# Nanobody design review: a MORN repeat variant from Bacteroidota

Target, a MORN repeat variant from Bacteroidota: MKSPILLIASLVLFITGCSSNTTKEFIAGTYVSEDSSNYSMASDTLEIEESTDNNYFIHRKTGFRLIRNGKKGKRQYETEEWKALYDTSTKSLMEISKGKIITFYPKENKLAVGKREYKKIN

Starting nanobody, numbered sequentially along the chain: QWQLVESGGGLVQAGGSLRLSCTASGFTFTVPFMGWYRQTAGNEREWVAFIASDDETAYADSVKGRFTISRDNAKNTVYLQMNSLKPEDTAVYYCAAKTDSSQGFSWGQGTPVTVSS

In silico complex, binder last:
Amino acid sequence: MKSPILLIASLVLFITGCSSNTTKEFIAGTYVSEDSSNYSMASDTLEIEESTDNNYFIHRKTGFRLIRNGKKGKRQYETEEWKALYDTSTKSLMEISKGKIITFYPKENKLAVGKREYKKIN
Amino acid sequence: QWQLVESGGGLVQAGGSLRLSCTASGFTFTVPFMGWYRQTAGNEREWVAFIASDDETAYADSVKGRFTISRDNAKNTVYLQMNSLKPEDTAVYYCAAKTDSSQGFSWGQGTPVTVSS
Repeated sequence: MKSPILLIASLVLFITGCSSNTTKEFIAGTYVSEDSSNYSMASDTLEIEESTDNNYFIHRKTGFRLIRNGKKGKRQYETEEWKALYDTSTKSLMEISKGKIITFYPKENKLAVGKREYKKIN
Repeated sequence: QWQLVESGGGLVQAGGSLRLSCTASGFTFTVPFMGWYRQTAGNEREWVAFIASDDETAYADSVKGRFTISRDNAKNTVYLQMNSLKPEDTAVYYCAAKTDSSQGFSWGQGTPVTVSS
């Protein structure tokens, strides 16, 4: 009896087992956090890409709109560029300039920077 | 209490070499991230190199190929081998350590390096 579920599981395991540890394969990608209140709407995107020598570049884009009398204001953007180093023992990245620790939760499809959580979208 | 103690700074001619070391004492565990920053008068502190507990490394572009960072986890000690030194490498070099997200970097007091032309 052949199971398509077994074939899919074998393919996923093969990919993760052949290249690197599971957390490192999760790191690269796009992560989003969104917040809103009566006074603002905010979005925060981290695009993480692996560089050479197991360093990482993180492109952060923060967008927000002020809300006044229930009405959305103009969209405004800020960008940041972070360089980060991965530690296998703690399964975390450290953003080098300010020492921000980024923790990954692959089972929950997310990361955290301090207390702010970001969901992986791709 | 936790302490970072640097050594190895000094005066060296351009093209020469120095080896800095930094020992993190008072820790009961391997420190995940250790590294070096440097600072010249009137400027912001500049990142030089970092090393993770599993020896993964990162270098500033200005030092790649000339500087090598390494560590001895049993001693919580990090080393910076600085080769092919240039006058623009003149700075106070600070050891840095980071353990978790709750605090900023722990810093050493700095060790001066002067590269004469």

All structures and outcomes described here were computed predictions, not experimental measurements.

## 1. Asp100 to Leu

Binder Asp100, in CDR3, only grazed target Ile101. Following the swap to Leu, the nanobody was predicted to bind far more strongly, and this mutant became the current lead.

Leu100 rested against target Thr90 and Ile101. Binder Ser101 lost its contact with that isoleucine, and binder Lys98 lost its hydrogen bond to the target Gly99 backbone. The gain probably came from removing a carboxylate, which is costly to shield from water, from beside a largely nonpolar patch.

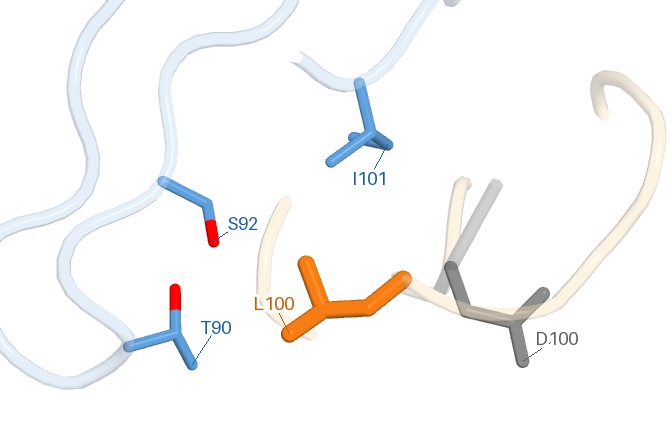
Asp100 to Leu, with the old side chain in gray, the new one in orange, and target Thr90, Ser92 and Ile101 in blue. Dashes in these pictures mark polar contacts in a single prediction; the description keeps to bonds found in a majority of the models.

## 2. Phe33 to Met and Thr57 to Leu

Binder Phe33, in CDR1, lay against target Leu85, Asp87, Met94 and Ile101, while the backbone of CDR2 Thr57 hydrogen-bonded to target Asn55. The double swap hurt predicted binding badly and was dropped.

No reliable complex could be modelled. Flexible methionine may have filled the aromatic ring's site poorly, or leucine may have disturbed CDR2, but the two effects could not be separated.

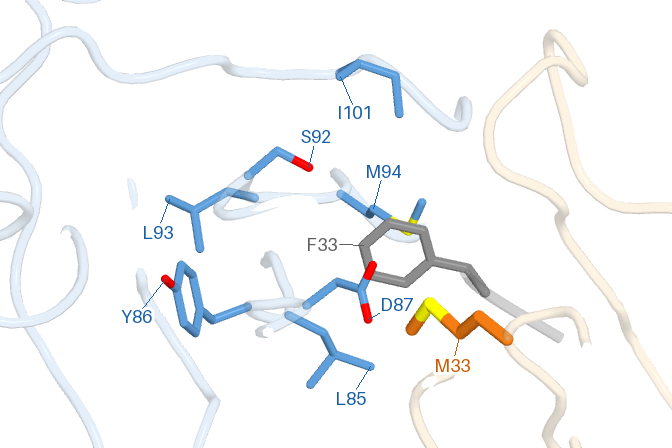
Phe33 to Met, shown with target residues including Leu85, Asp87, Met94 and Ile101.

## 3. Lys98 to Tyr

Binder Lys98, in CDR3, contacted target Met94, Gly99 and Ile101. With Tyr in its place, the nanobody was expected to bind far less readily, so the lysine stayed.

The mutant's placement on the target was too uncertain to interpret. Possibly a broad, rigid ring could not fit where a slender lysine had.

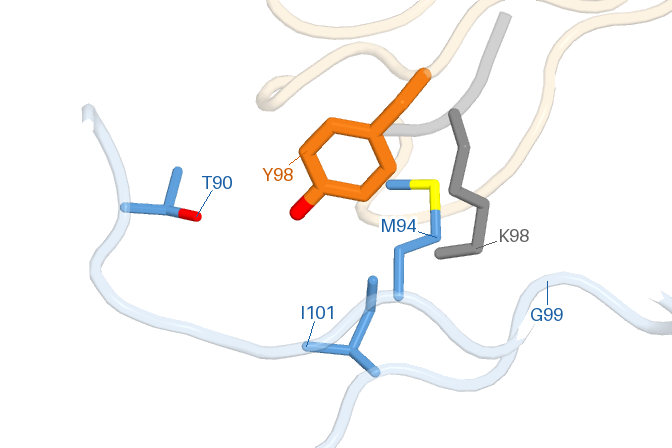
Binder Lys98 to Tyr, with target Thr90, Met94, Gly99 and Ile101.

## 4. Phe105 to Tyr

Binder Phe105, in CDR3, leaned on target Met94, Lys98 and Gly99. Relative to the current lead, Tyr seemed to leave predicted complex formation unaffected, and it was not kept.

The ring held the same contacts, and its hydroxyl hydrogen-bonded to the target Ile96 backbone. That bond may only have repaid the cost of taking the hydroxyl out of water.

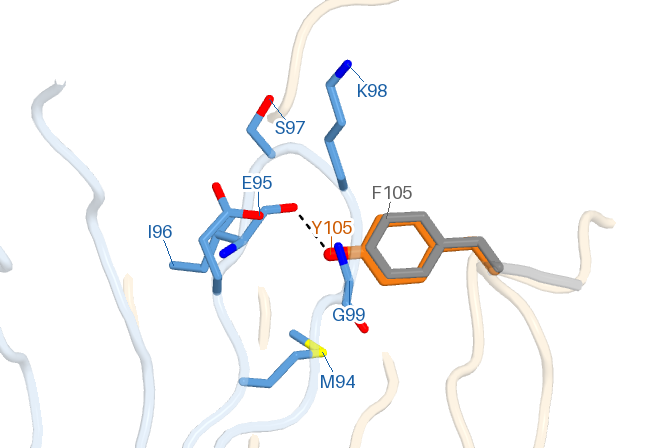
Phe105 to Tyr, beside the target stretch from Met94 to Gly99.

## 5. Ala58 to Ile

Binder Ala58, in CDR2, scarcely reached target Asn55, Leu85 and Ile96. The effect of Ile on computed binding, judged against the current lead, was an improvement, and the swap was carried forward alongside Leu100.

Ile58 settled against all three residues. The larger aliphatic side chain likely filled space that alanine had left open beside two hydrophobic target side chains.

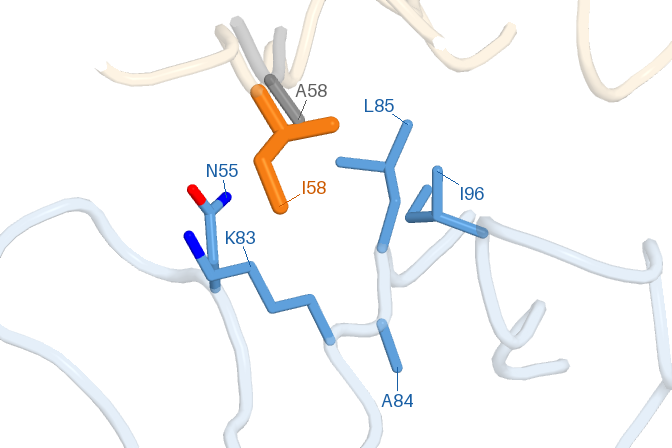
Ala58 to Ile, with target Asn55, Lys83, Ala84, Leu85 and Ile96.

## 6. Phe29 to Gly and Glu56 to Ser

Binder Phe29, in CDR1, had no lasting target contact, while CDR2 Glu56 touched and hydrogen-bonded to target Asn54. Following both swaps, the nanobody was predicted to bind more strongly and became the current lead.

Gly29 stayed off the target, and Ser56 kept the glutamate's contacts. A backbone hydrogen bond to target Asp87 passed from binder Ser53 to Asp54, and Ser53 lost its bond to target Ser89. These shifts did not clearly explain the gain, and neither swap could be credited alone.

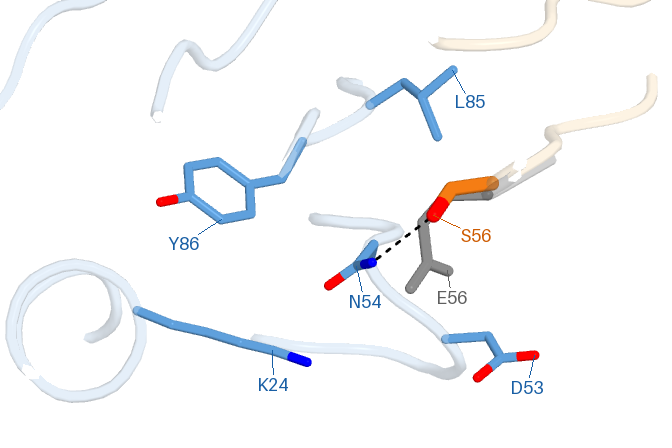
Glu56 to Ser, with target Lys24, Asp53, Asn54, Leu85 and Tyr86.

## 7. Ile58 to Leu and Phe105 to Tyr

Binder Ile58 sat against target Asn55, Leu85 and Ile96, and binder Phe105 against target Met94, Lys98 and Gly99. The paired change was neutral for predicted binding and was set aside.

Both residues kept their partners. Leu58 also reached target Lys83, and Tyr105 again bonded to the target Ile96 backbone. Since Tyr105 alone had been neutral, leucine probably filled the space about as well as isoleucine.

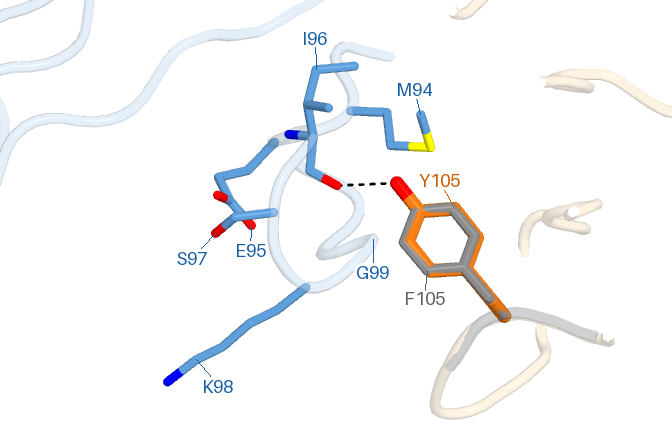
Phe105 to Tyr in the double mutant, with target Met94 through Gly99.

## 8. Leu100 to Thr

Binder Leu100 spanned target Thr90 and Ile101. Carrying Thr instead, the nanobody was expected to bind as before, and the current lead stood.

Thr100 touched only target Thr90, while binder Ser53 regained its two lost hydrogen bonds and Asp54 gave up some contacts. Reaching target Ile101 thus looked dispensable, supporting the idea that the first mutant had benefited mainly from losing aspartate.

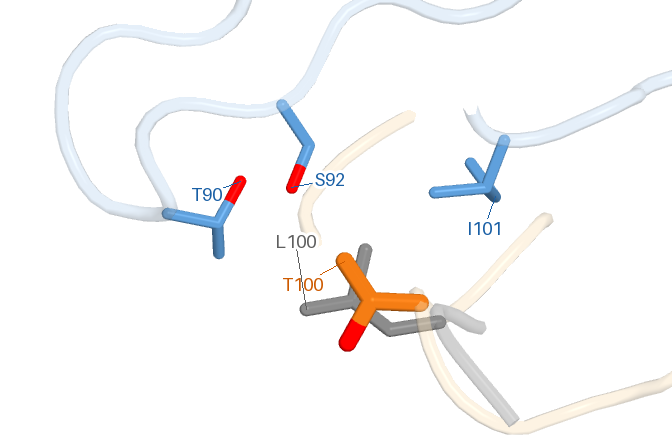
Leu100 to Thr, with target Thr90, Ser92 and Ile101.

## 9. Lys98 to Gln

Binder Lys98 still lay along target Met94, Gly99 and Ile101. Relative to the current lead, Gln appeared to make no difference to modelled complex formation, and it was not adopted.

Gln98 contacted target Met94 and Ile101 and hydrogen-bonded to the Gly99 backbone. The positive charge was apparently unnecessary, and another flexible chain could fit where tyrosine seemingly could not.

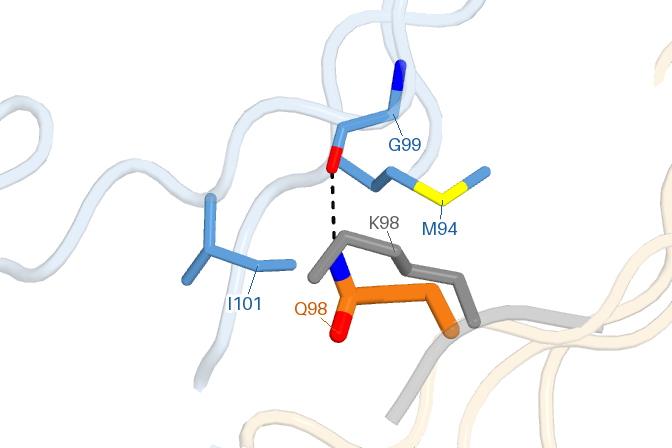
Binder Lys98 to Gln, with target Met94, Gly99 and Ile101.

## 10. Lys98 to Gly

This swap removed the binder lysine side chain that met target Met94, Gly99 and Ile101. Its effect on predicted binding was neutral, leaving the current lead in place.

Gly98 only brushed target Met94. Among other shifts, binder Phe33 picked up target Leu93, and framework Trp47 let go of target Lys83. Tolerance of glycine suggested that tyrosine had suffered from its bulk rather than from the loss of lysine's contacts.

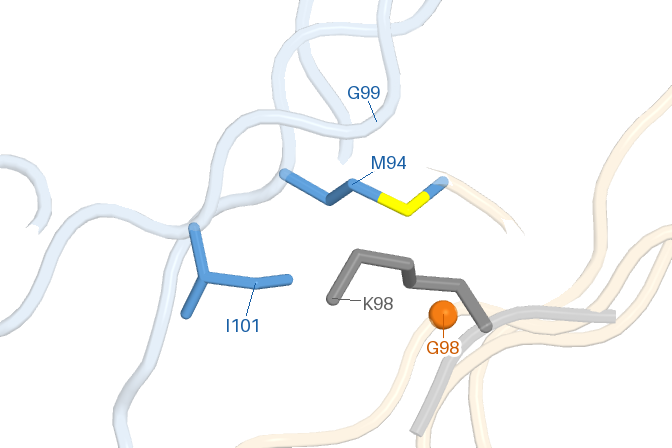
Binder Lys98 to Gly, with target Met94, Gly99 and Ile101.

## 11. Leu100 to Ile

Binder Leu100, which touched target Thr90 and Ile101, was exchanged for its isomer. Following the swap, the nanobody was computed to bind about as strongly as before, and leucine was retained.

Ile100 met the same two residues, so this patch seemed indifferent to where the side chain branched.

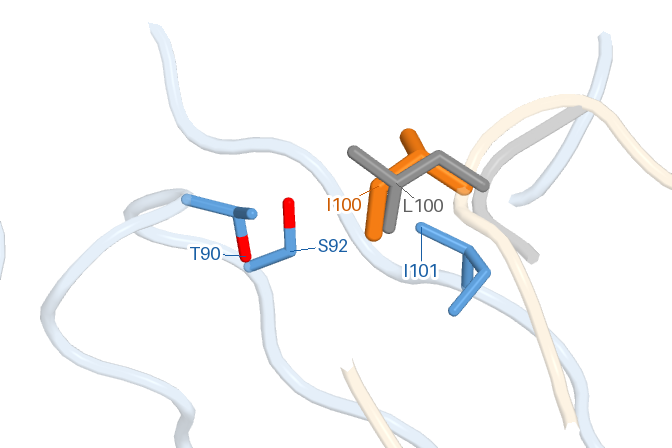
Leu100 to Ile, with target Thr90, Ser92 and Ile101.

## 12. Ser101 to Thr

Binder Ser101, in CDR3, made no persistent target contact in the current lead. The change to Thr was neutral for predicted binding and was not kept.

Thr101 also stayed clear of the target, presumably leaving its extra methyl group with nothing to engage.

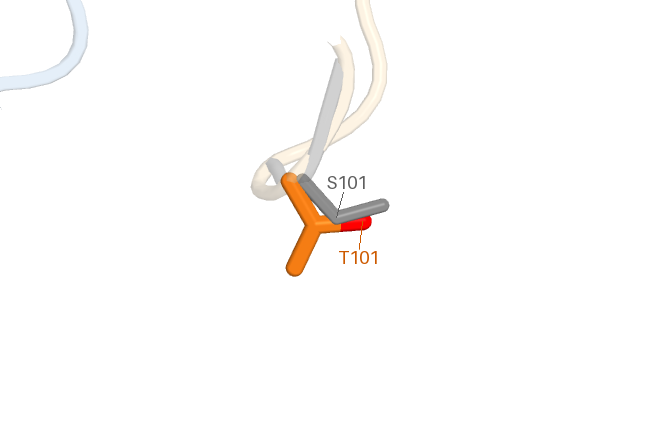
Ser101 to Thr, with no target residue near enough to be drawn.

## 13. Asp55 to Gly and Leu100 to Pro

Binder Asp55, in CDR2, had no regular target partner, while binder Leu100 met target Thr90 and Ile101. With both swaps, the nanobody was expected to bind as readily as before, and neither was carried forward.

Gly55 remained out of contact, and Pro100 touched only target Thr90. Binder Asp54 lost its contacts with target Asp87, including their close approach of like charges. As with threonine, the result suggested that various uncharged residues could serve at position 100.

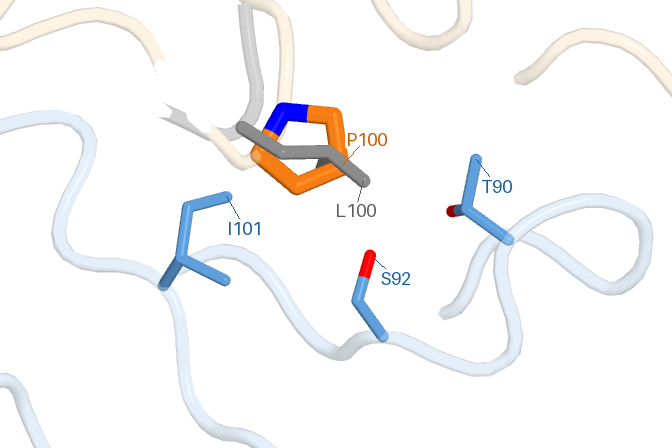
Leu100 to Pro, with target Thr90, Ser92 and Ile101.

## 14. Lys98 to Gly and Ser102 to Gln

In CDR3, binder Lys98 contacted target Met94, Gly99 and Ile101, whereas Ser102 had no stable contact. Relative to the current lead, the pair seemed to leave predicted complex formation unchanged and was set aside.

Gly98 skimmed target Met94, and Gln102 just reached target Ile101. Since Gly98 alone had been neutral, the glutamine probably added little.

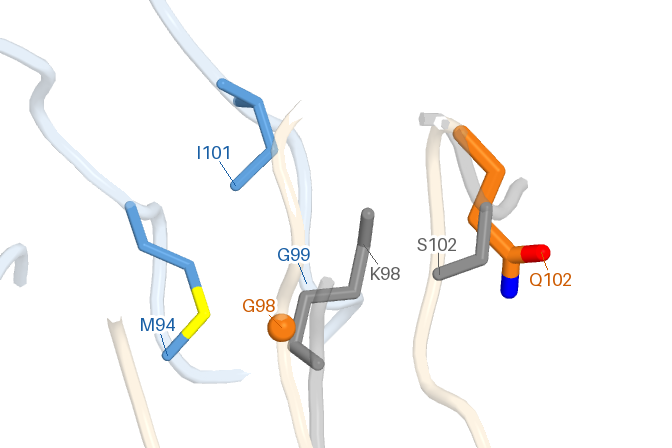
Binder Lys98 to Gly and Ser102 to Gln, with target Met94, Gly99 and Ile101.

## 15. Asp54 to Ser

Binder Asp54, in CDR2, hydrogen-bonded to target Thr88 and, through its backbone, to target Asp87, bringing two negative charges close together. The computed effect of Ser on binding, judged against the current lead, was neutral, so aspartate stayed.

Ser54 removed the charge pairing and added a hydrogen bond to target Asp87. It kept the bond to the target Thr88 backbone but lost the one to that side chain. These changes may have cancelled, or the position may simply have mattered little.

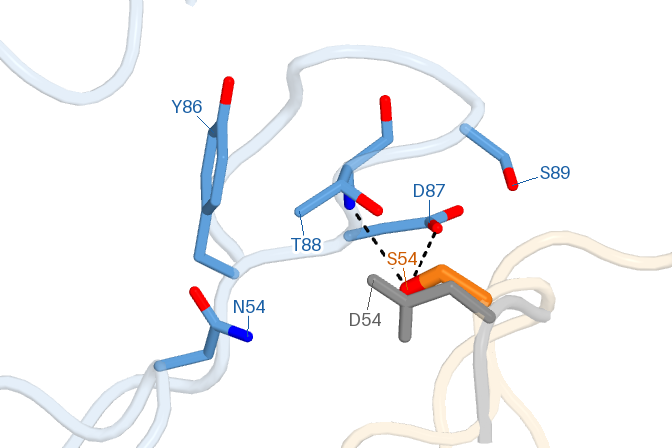
Binder Asp54 to Ser, with target Asn54 and Tyr86 through Ser89.

## 16. Asp54 to Lys and Phe105 to Ala

Binder Asp54 engaged target Asp87 and Thr88, and binder Phe105 covered target Met94, Lys98 and Gly99. Following both swaps, predicted binding was about as strong as before, and the current lead was unchanged.

Lys54 made only glancing contact with target Asp87, Thr88 and Ser89, and Ala105 no longer held the target. Framework Tyr37 lost a hydrogen bond, while binder Ser53 and Ser56 gained some. The contacts did not readily explain this tolerance, although neither original side chain appeared essential.

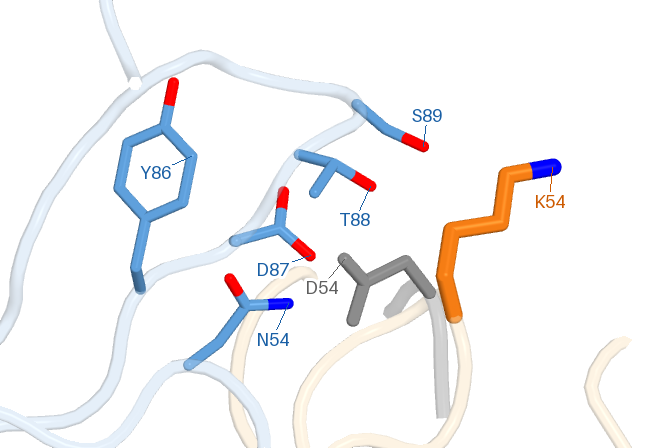
Binder Asp54 to Lys, with target Asn54 and Tyr86 through Ser89.

## 17. Phe33 to Tyr and Asp54 to Ser

Binder Phe33 nestled among target Leu85, Asp87, Ser92, Met94 and Ile101, and binder Asp54 bonded to target Asp87 and Thr88. The combined change was neutral for modelled binding and was not adopted.

Tyr33 kept most of the ring's packing and hydrogen-bonded to the target Leu85 and Ser92 backbones and the Ser92 side chain. Ser54 behaved as it had alone. The site apparently accepted either aromatic ring, with the new bonds perhaps just offsetting burial of the hydroxyl.

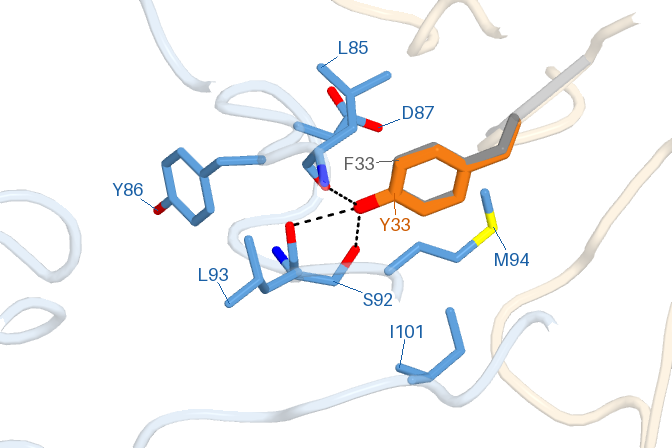
Phe33 to Tyr, with target residues including Leu85, Asp87, Ser92, Met94 and Ile101.

## The best design and what the predictions favored

The best design was mutant 6, which carried Phe29 to Gly, Glu56 to Ser, Ala58 to Ile and Asp100 to Leu. It was predicted to bind far better than the starting nanobody, with a confidently modelled interface.

Final sequence: QWQLVESGGGLVQAGGSLRLSCTASGFTGTVPFMGWYRQTAGNEREWVAFIASDDSTIYADSVKGRFTISRDNAKNTVYLQMNSLKPEDTAVYYCAAKTLSSQGFSWGQGTPVTVSS

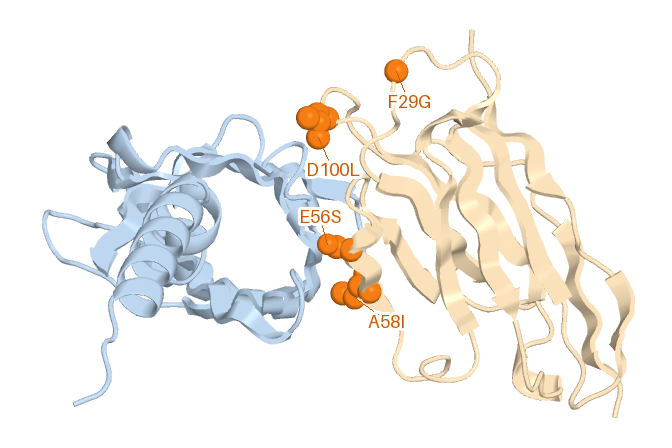
The whole final complex, with the target in pale blue, the binder in pale orange, and side chains that differ from the start as orange spheres.

The predictions favored a binder that covered the target's hydrophobic Leu85, Met94, Ile96 and Ile101. Binder Phe33, Trp47, Phe50, Ala52 and Ile58 supplied much of that cover. Around it, binder Tyr37 hydrogen-bonded to the target Ile96 and Ser97 backbones, and CDR2 to target Asn54, Asn55, Asp87 and Thr88. Binder positions 37, 47, 50, 52 and 53 were never varied, so their importance was inferred from contacts alone.

The clearest predicted preferences in the binder were a large aliphatic residue at 58 (Ile or Leu) and an uncharged one at 100, where Leu, Ile, Thr and Pro fared alike. Position 33 accepted Phe or Tyr, and 98 accepted a flexible side chain or none. Gly29 and Ser56 were favored as a pair, while extra hydrogen bonds at 33 and 105 and charge changes at 54 brought no evident gain. The predictions argued against Asp at 100, a bulky ring such as Tyr at 98, and the combination of Met33 with Leu57.